Target, a DUF3168 domain-containing protein from Burkholderiales: MLALEAPLKARLQALPQLTGWAVRMGTEHADRRVVPAADVRCAGASVPDRKSGAVMVAPEWQVTLVLRRGDDAAALLDAAMAAVITSLHNWQPGQQGGRGWEPWSLARITEPLLSDDGLTGYELTFSTGARYMGQQ

Starting binder, a nanobody (VHH) of 120 residues: QGQLVESGGGLVQPGGSLRLSCADAGSISSSLGLGWYRQAPGKERELVARIIRGIYTTYADFVKGRFTISRDNAKSTLYLQMNSLKPEDTAMYYCAKVARSSRSGPGLYWGQGTRVTVSA

Here is the predicted structure of the unmutated complex.
Amino acid sequence: MLALEAPLKARLQALPQLTGWAVRMGTEHADRRVVPAADVRCAGASVPDRKSGAVMVAPEWQVTLVLRRGDDAAALLDAAMAAVITSLHNWQPGQQGGRGWEPWSLARITEPLLSDDGLTGYELTFSTGARYMGQQ
Amino acid sequence: QGQLVESGGGLVQPGGSLRLSCADAGSISSSLGLGWYRQAPGKERELVARIIRGIYTTYADFVKGRFTISRDNAKSTLYLQMNSLKPEDTAMYYCAKVARSSRSGPGLYWGQGTRVTVSA
């Protein structure tokens, strides 16, 4: 499922509303003190369907938009959030890592846990799914 | 204010170099972000390089050290130095700016683009 990082990074980087934002994947080395940023991680997966021969694996992907508080923060954050939703909701990643991935769907928007009280943001959670073949 | 004009494109042989310029009638020193994007015919637009808060640069993976983004605040100009050019770099190149607006929040501005053609 981490094969989705490369196409996701390219897709988020192409958003002009994120021109002033760092875009960072969970597996890459990056200076994570740089803000504004879109930090992406795979937050695990559920297994909602366990039929014989294959399982459905449904990961959740989190895009955390984080920036410094200030006069422009709300407008920047809203513009970034809207662009990410437009780009990722119903996005069809197609074949990645030898698997077909279901269209991405926005599941929720939450407040991120941030240790620096000068920062603010939103955490957008998207779900997708693919079938993994088992034995037999 | 908010008009961006790209220049420096042209025809170049593989392995050649070009320097793209993006002149801003306003000020780039107050910008919230600056970047170069490209779009080849029939392809989606993609990032080339960006400067965040005037000091943090990032590059798309395909750049692989060949391009350098920079700016000159006194001339209000953004640059893209492109070296070791390849045919796959053939595209329309655009600069983009996110700038403050006093009434409607931050504004996104684009240039008209400059064409880069890399062919033998």

The site combines three stretches of the target. Along the first, from Gln13 to Ala22, a helix runs through a loop into a strand, facing the binder's framework, its CDR2 and Leu108 of its CDR3. CDR2 also meets the target loop from Val34 to Pro36, while CDR1 and CDR3 lie against the target helix bearing Asp72, Ala75 and Leu76.

All structures and outcomes here are model predictions, not experimental results. Residues are numbered sequentially along each chain, not by an antibody scheme. Each mutant is made from, and compared with, the best design so far, called the working design.

## Mutant 1: L108V

Problem: Is the L108V mutant predicted to be a stronger or weaker binder than the starting design?

Solution: Much weaker, so the start remains the working design. Leu108 in CDR3 rests against target Pro16. With the shorter valine, the binder cannot be placed reliably on the target, which leaves no new contacts to explain the loss in this sequence.

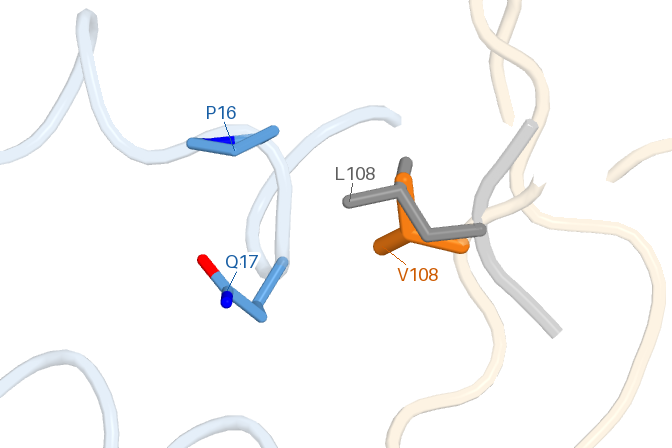
L108V beside target Pro16 and Gln17, with the old side chain in gray, the new one in orange and target residues in blue. These views use one predicted model apiece and draw its polar contacts as dashes; the description keeps to bonds found in a majority of the models.

## Mutant 2: P106V

Problem: Is predicted binding preserved, improved, or reduced following P106V?

Solution: Improved, and P106V enters the working design. Pro106 in CDR3 lies against target Asp72, Ala75 and Leu76, whereas valine contacts only the nonpolar Ala75 and Leu76. A small branched side chain may suit this helix face better, or removing the proline ring may let the loop relax.

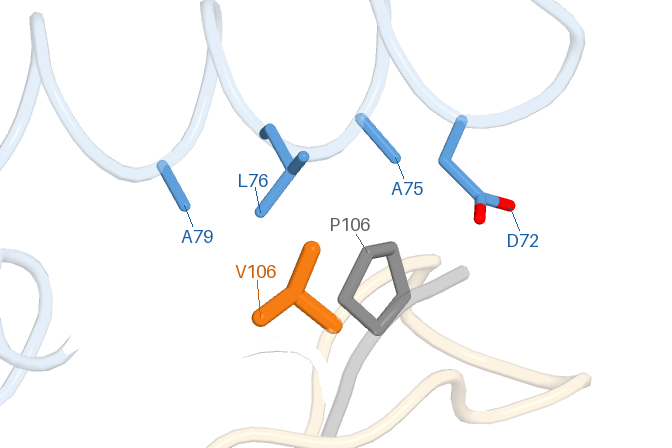
P106V with target Asp72, Ala75, Leu76 and Ala79.

## Mutant 3: R100Y

Problem: True or false: R100Y is expected to cost the binder some of its binding.

Solution: True, and the predicted loss is large. Arg100 in CDR3 leans on target Asp72 and forms a salt bridge with it. The tyrosine mutant has no dependable binding geometry, perhaps because a bulky neutral ring fits poorly beside that acidic residue. Arg100 stays.

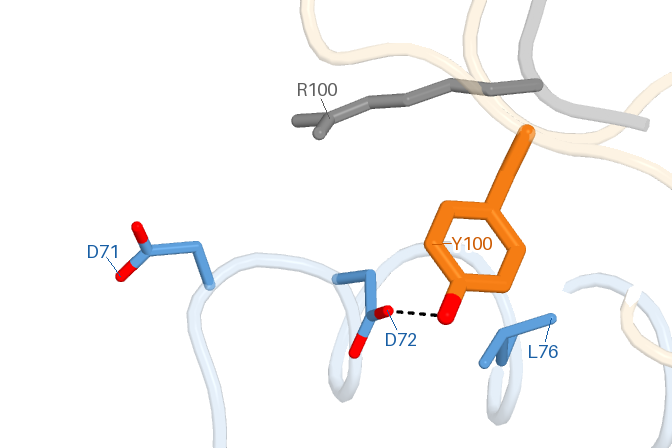
R100Y with target Asp71, Asp72 and Leu76.

## Mutant 4: R100N

Problem: Classify the effect of R100N on computed binding as increased, decreased, or unchanged.

Solution: Sharply decreased, so it is set aside. Again no convincing complex emerges. Asparagine is polar but short and uncharged, and cannot reproduce the salt bridge to target Asp72, which suggests that bulk alone does not explain the tyrosine result.

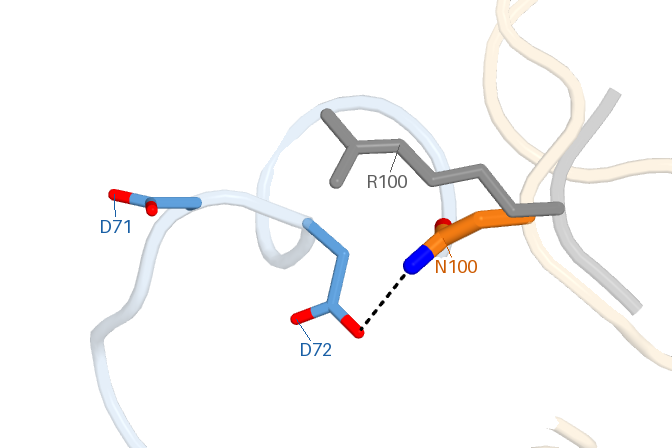
R100N with target Asp71 and Asp72.

## Mutant 5: V106W

Problem: If V106W were the only difference from the working design, would predicted binding remain the same?

Solution: No, it would decrease greatly, and Val106 is kept. Valine fits against target Ala75 and Leu76, while tryptophan leaves the binder's placement uncertain. Its indole is probably too large for a spot that accepts proline or valine.

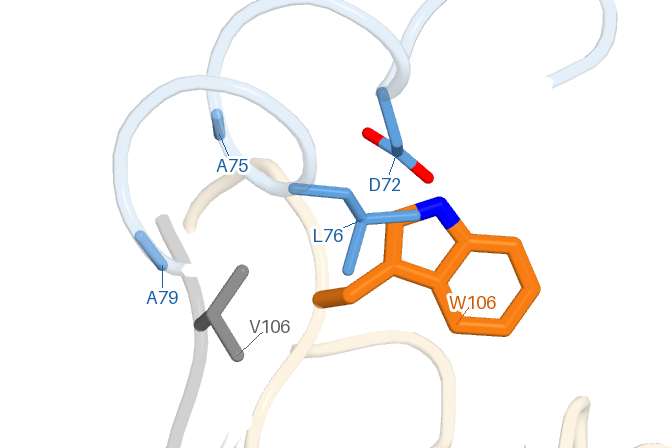
V106W with target Asp72, Ala75, Leu76 and Ala79.

## Mutant 6: L108V

Problem: Determine whether modelled binding rises after L108V is made in the current working design.

Solution: Yes, it rises greatly, and L108V is carried forward. Valine keeps leucine's contact with target Pro16 and adds Gln17, although framework Arg45 leaves Pro16. Only P106V separates this sequence from Mutant 1, so the effect at position 108 depends on position 106. Possibly CDR3 can seat the shorter side chain only once the proline is gone.

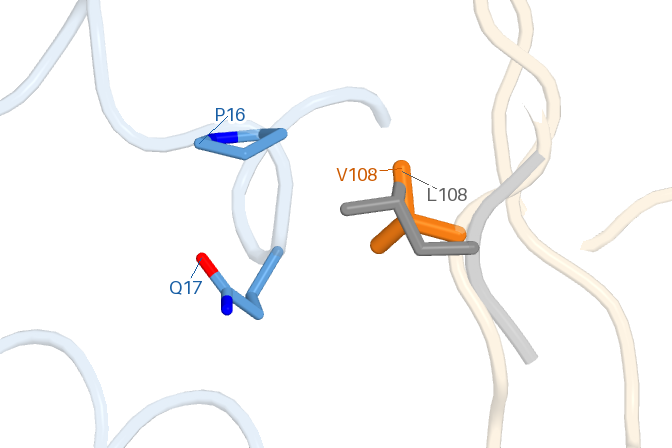
L108V with target Pro16 and Gln17.

## Mutant 7: I52L

Problem: Is the I52L mutant predicted to be a stronger or weaker binder than the working design?

Solution: Much weaker, so Ile52 stays. This CDR2 residue spans target Gly20, Trp21, Ala22 and Val34. Leucine retains only Gly20 of these and picks up Pro36. Since the side chains are isomers, shape is the likely cause: isoleucine branches closer to the backbone and seems to match this surface better.

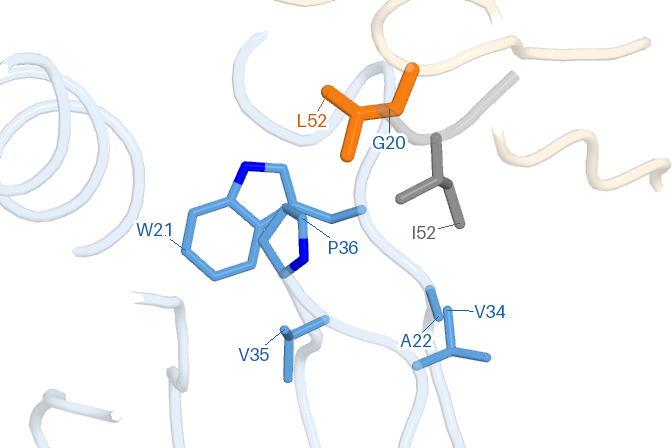
I52L with target Gly20 to Ala22 and Val34 to Pro36.

## Mutant 8: L34G

Problem: Is computed binding preserved, improved, or reduced following L34G?

Solution: Greatly reduced, and the substitution is dropped. Binder Leu34 in CDR1 only grazes target Thr19, yet the glycine mutant has no reliable fit to the target. So faint a contact does not explain the loss; leucine may instead support the nanobody's own structure.

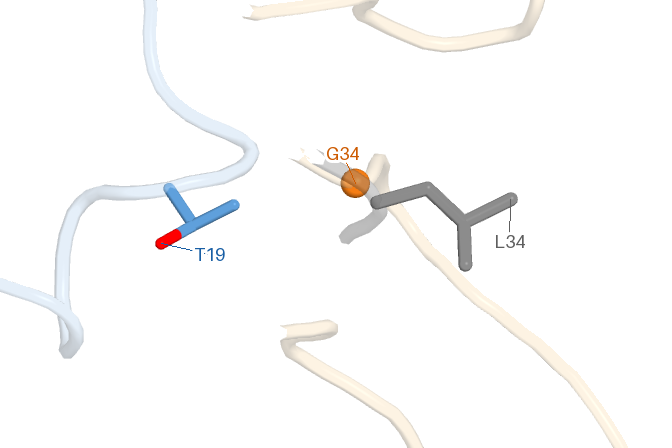
L34G with target Thr19.

## Mutant 9: L32Y/S101R

Problem: True or false: L32Y/S101R is expected to cost the binder some of its binding.

Solution: True, predicted binding falls, and neither substitution is kept. In CDR1, Tyr32 retains leucine's contacts with target Asp72 and Leu76 and adds a hydrogen bond to Asp72. CDR3 position 101 makes no lasting contact as serine or arginine. Elsewhere, binder Arg45 regains target Pro16, while binder Ile52 loses target Val34. An added hydrogen bond thus guarantees no gain, though neither substitution can be blamed alone.

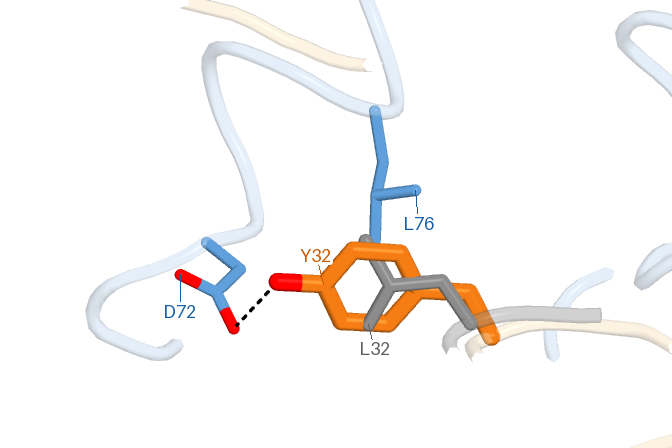
L32Y with target Asp72 and Leu76.

## Mutant 10: R100K

Problem: Classify the effect of R100K on predicted binding as increased, decreased, or unchanged.

Solution: Decreased by a wide margin, so Arg100 remains. Lysine preserves the salt bridge to target Asp72 but lacks the contact arginine now makes with Ala75, and binder Leu32 slips off Asp72. Positive charge is evidently not enough; arginine's longer reach and flat tip may help arrange the nearby packing.

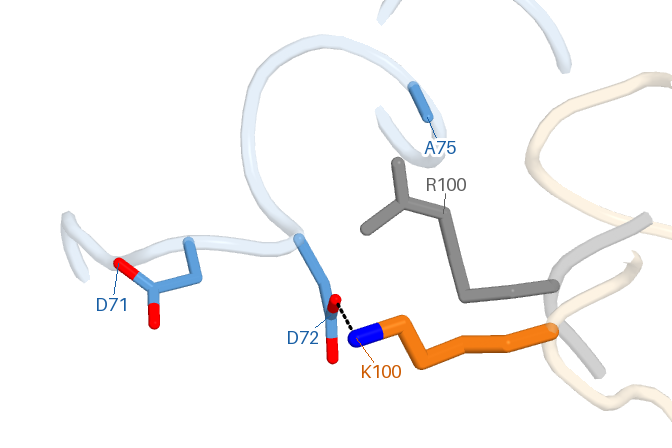
R100K with target Asp71, Asp72 and Ala75.

## Mutant 11: R50S/R100S

Problem: If R50S/R100S were the only difference from the working design, would modelled binding remain the same?

Solution: Yes, about the same, and the working design is unchanged. Arg50 in CDR2 hydrogen-bonds to the backbone of target Gln13, Leu18 and Trp21 and rests on Thr19, whereas Ser50 merely brushes Gly20. Ser100 gives up the salt bridge and the Ala75 contact, only skimming target Asp72. The contacts do not explain why this is tolerated. Arg100 is replaceable in at least this combination, but neither serine is tested alone.

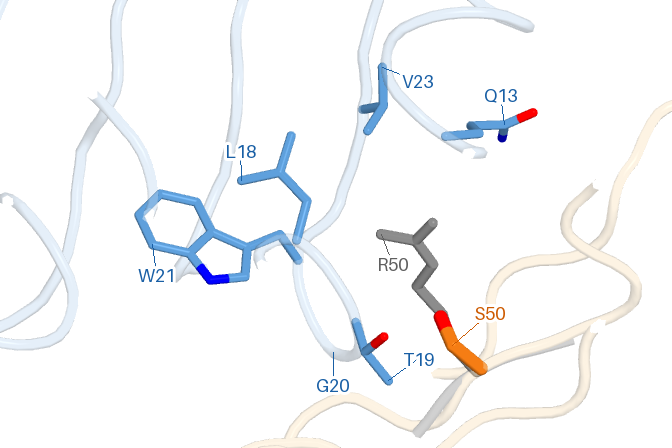
R50S with target Gln13, Leu18 to Trp21, and Val23.

## Mutant 12: G105L

Problem: Determine whether predicted binding rises after G105L.

Solution: No, it stays roughly flat, and Gly105 is retained. Glycine and leucine alike make only glancing contact with target Ala75. This CDR3 position appears to lie at the rim of the interface, where added hydrophobic bulk finds little to cover.

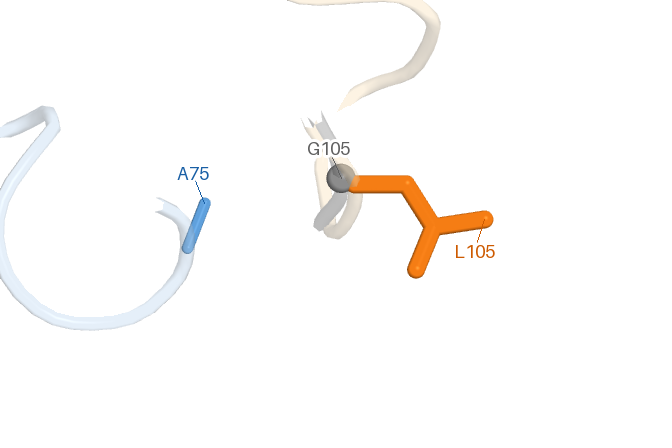
G105L with target Ala75.

## Mutant 13: I51M/T58D

Problem: Is the I51M/T58D mutant predicted to be a stronger or weaker binder than the working design?

Solution: Stronger, and both CDR2 substitutions are carried forward. Met51, like isoleucine, only brushes target Thr19 and Gly20. Asp58 comes just within reach of target Gln13 and Val23, where threonine has no consistent contact. Binder Arg50 meanwhile loses its hydrogen bond to the Gln13 backbone. These shifts do not account for the gain, and neither substitution can be credited separately.

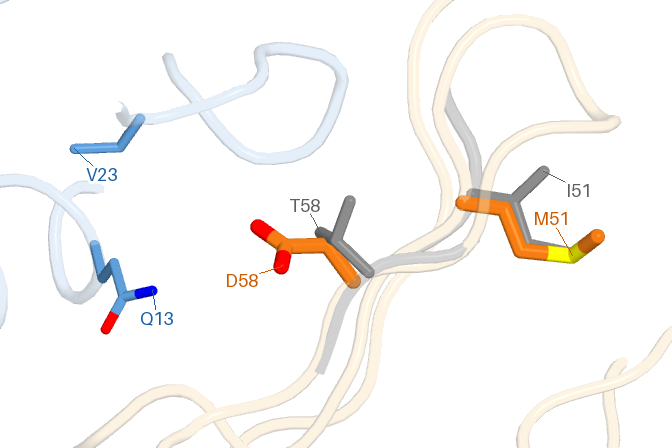
I51M/T58D with target Gln13 and Val23.

## Mutant 14: G33Q

Problem: Is predicted binding preserved, improved, or reduced following G33Q?

Solution: Severely reduced, so Gly33 stays. This CDR1 glycine lightly touches target Thr19 and Gly20, and with glutamine no trustworthy complex is predicted. There is probably little room for a side chain so close to the target loop.

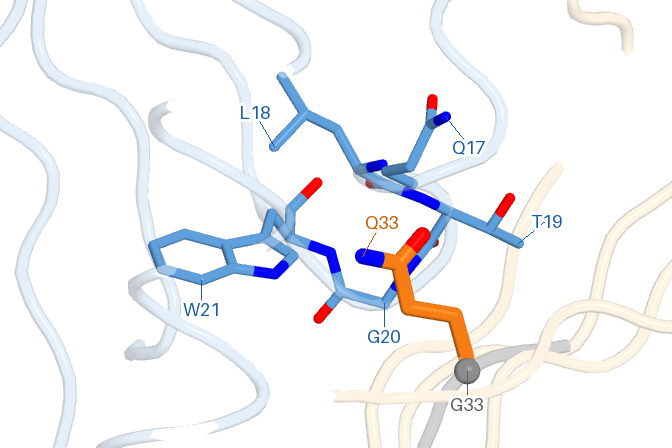
G33Q laid onto the earlier design's pose, with target Gln17 to Trp21.

## Mutant 15: I52L/G105H

Problem: True or false: I52L/G105H is expected to cost the binder some of its binding.

Solution: True, much of the predicted binding is lost, and the pair is discarded. Leu52 holds target Gly20 and Trp21 but releases Ala22 and Val34, while His105, like glycine, hardly reaches target Ala75. Binder Arg50 and Arg53 lose their packing against target Thr19 and Pro36, respectively, and a salt bridge from framework Asp61 to target Lys9 disappears. Mutant 7 makes I52L the likelier cause, though histidine may contribute.

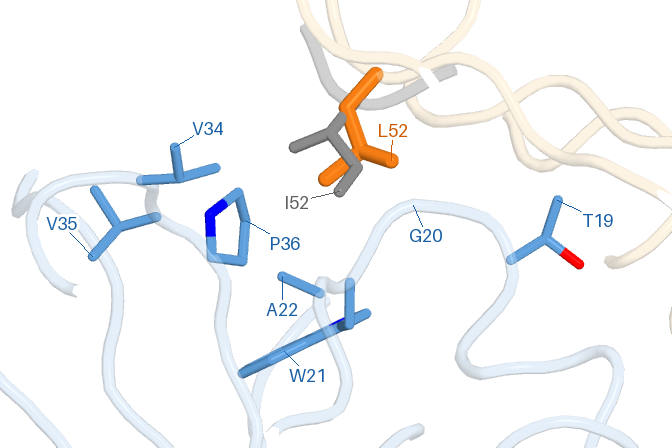
I52L with target Thr19 to Ala22 and Val34 to Pro36.

## Mutant 16: D58F/Y59R

Problem: Classify the effect of D58F/Y59R on computed binding as increased, decreased, or unchanged.

Solution: Decreased, so neither CDR2 substitution is adopted. Phe58 trades aspartate's faint contacts for packing against target Ala22 and Val34, and Arg59 loses tyrosine's light touch on target Gln13. Binder Arg50 recovers its hydrogen bond to the Gln13 backbone. The seemingly fuller interface does not explain the decline, which could come from either substitution or from their combined shift toward positive charge.

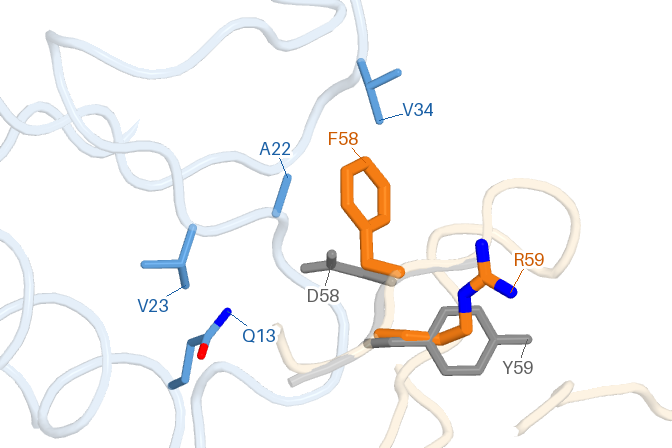
D58F/Y59R with target Gln13, Ala22, Val23 and Val34.

## Mutant 17: L32R

Problem: If L32R were the only difference from the working design, would predicted binding remain the same?

Solution: No, it would drop steeply, and Leu32 is kept. This CDR1 leucine sits against target Asp72 and Leu76, while the arginine mutant finds no well-defined position. Arginine could in principle pair with Asp72, but a long charged side chain is probably a poor cover for the hydrophobic Leu76.

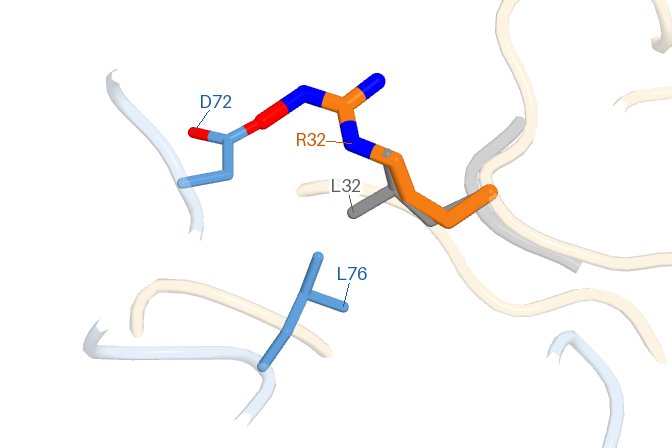
L32R with target Asp72 and Leu76.

## Mutant 18: G33A/Y56D

Problem: Determine whether modelled binding rises after G33A/Y56D.

Solution: No, it falls sharply, and the working design stands. Binder Gly33 skirts target Thr19 and Gly20, and Tyr56 in CDR2 covers target Val34; the mutant cannot be positioned with any certainty. Even alanine's methyl group may crowd the target loop, and aspartate would put a charge beside a nonpolar valine. Either or both could be responsible.

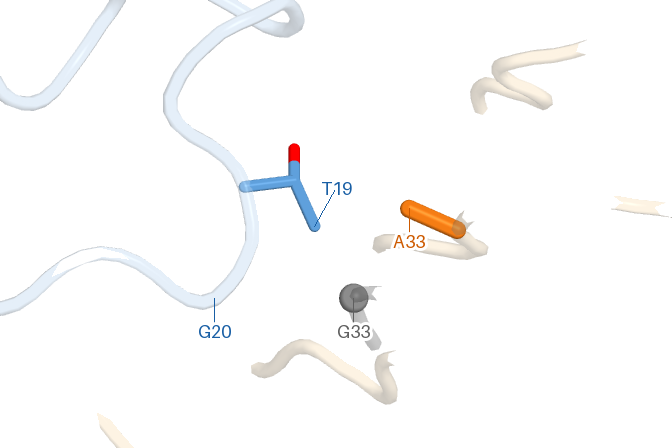
G33A with target Thr19 and Gly20.

## The final design and what the target favors

The best design overall is Mutant 13: QGQLVESGGGLVQPGGSLRLSCADAGSISSSLGLGWYRQAPGKERELVARMIRGIYTDYADFVKGRFTISRDNAKSTLYLQMNSLKPEDTAMYYCAKVARSSRSGVGVYWGQGTRVTVSA

It carries I51M/T58D/P106V/L108V and is predicted to bind far better than the start, through a confidently modelled interface.

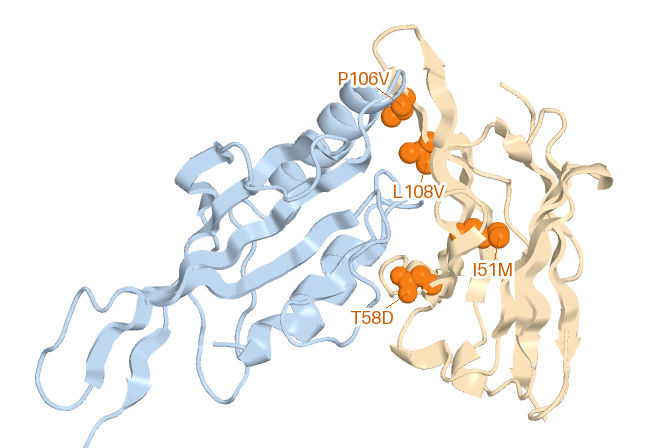
The whole final complex, with the target in pale blue, the binder in pale orange and side chains that differ from the start as orange spheres.

The predictions favor compact, nonpolar side chains of particular shapes. In CDR3, Val106 meets target Ala75 and Leu76, and Val108 meets Pro16 and Gln17, helping when position 106 is valine but not proline. Binder Ile52 fits across target Gly20 to Ala22 and Val34, and binder Leu32 lies against Asp72 and Leu76. Met51 and Asp58 in CDR2 are favored as a pair, for reasons the contacts leave open.

Among polar contacts, binder Arg100 forms a salt bridge with target Asp72 and hydrogen-bonds to the Asp71 backbone, while binder Arg50 bonds to the backbone of Leu18 and Trp21. Arginine is preferred to tyrosine, asparagine or lysine at position 100, although changing both arginines to serine is about neutral.

Other binder residues complete the modelled interface without being tested individually. Tyr37 meets target Ala14 and Thr19, Leu47 meets Gln13, and Trp110 meets Pro16. Binder Arg53 and Tyr56 hold the target loop from Val34 to Pro36, and Asp61 pairs with target Lys9.

The predictions argue against tryptophan at binder position 106, leucine at 52, arginine at 32, glycine at 34, and glutamine, or perhaps any side chain, at 33. Overall, they favor a close fit, judged together with neighboring residues, over added bulk or extra contacts.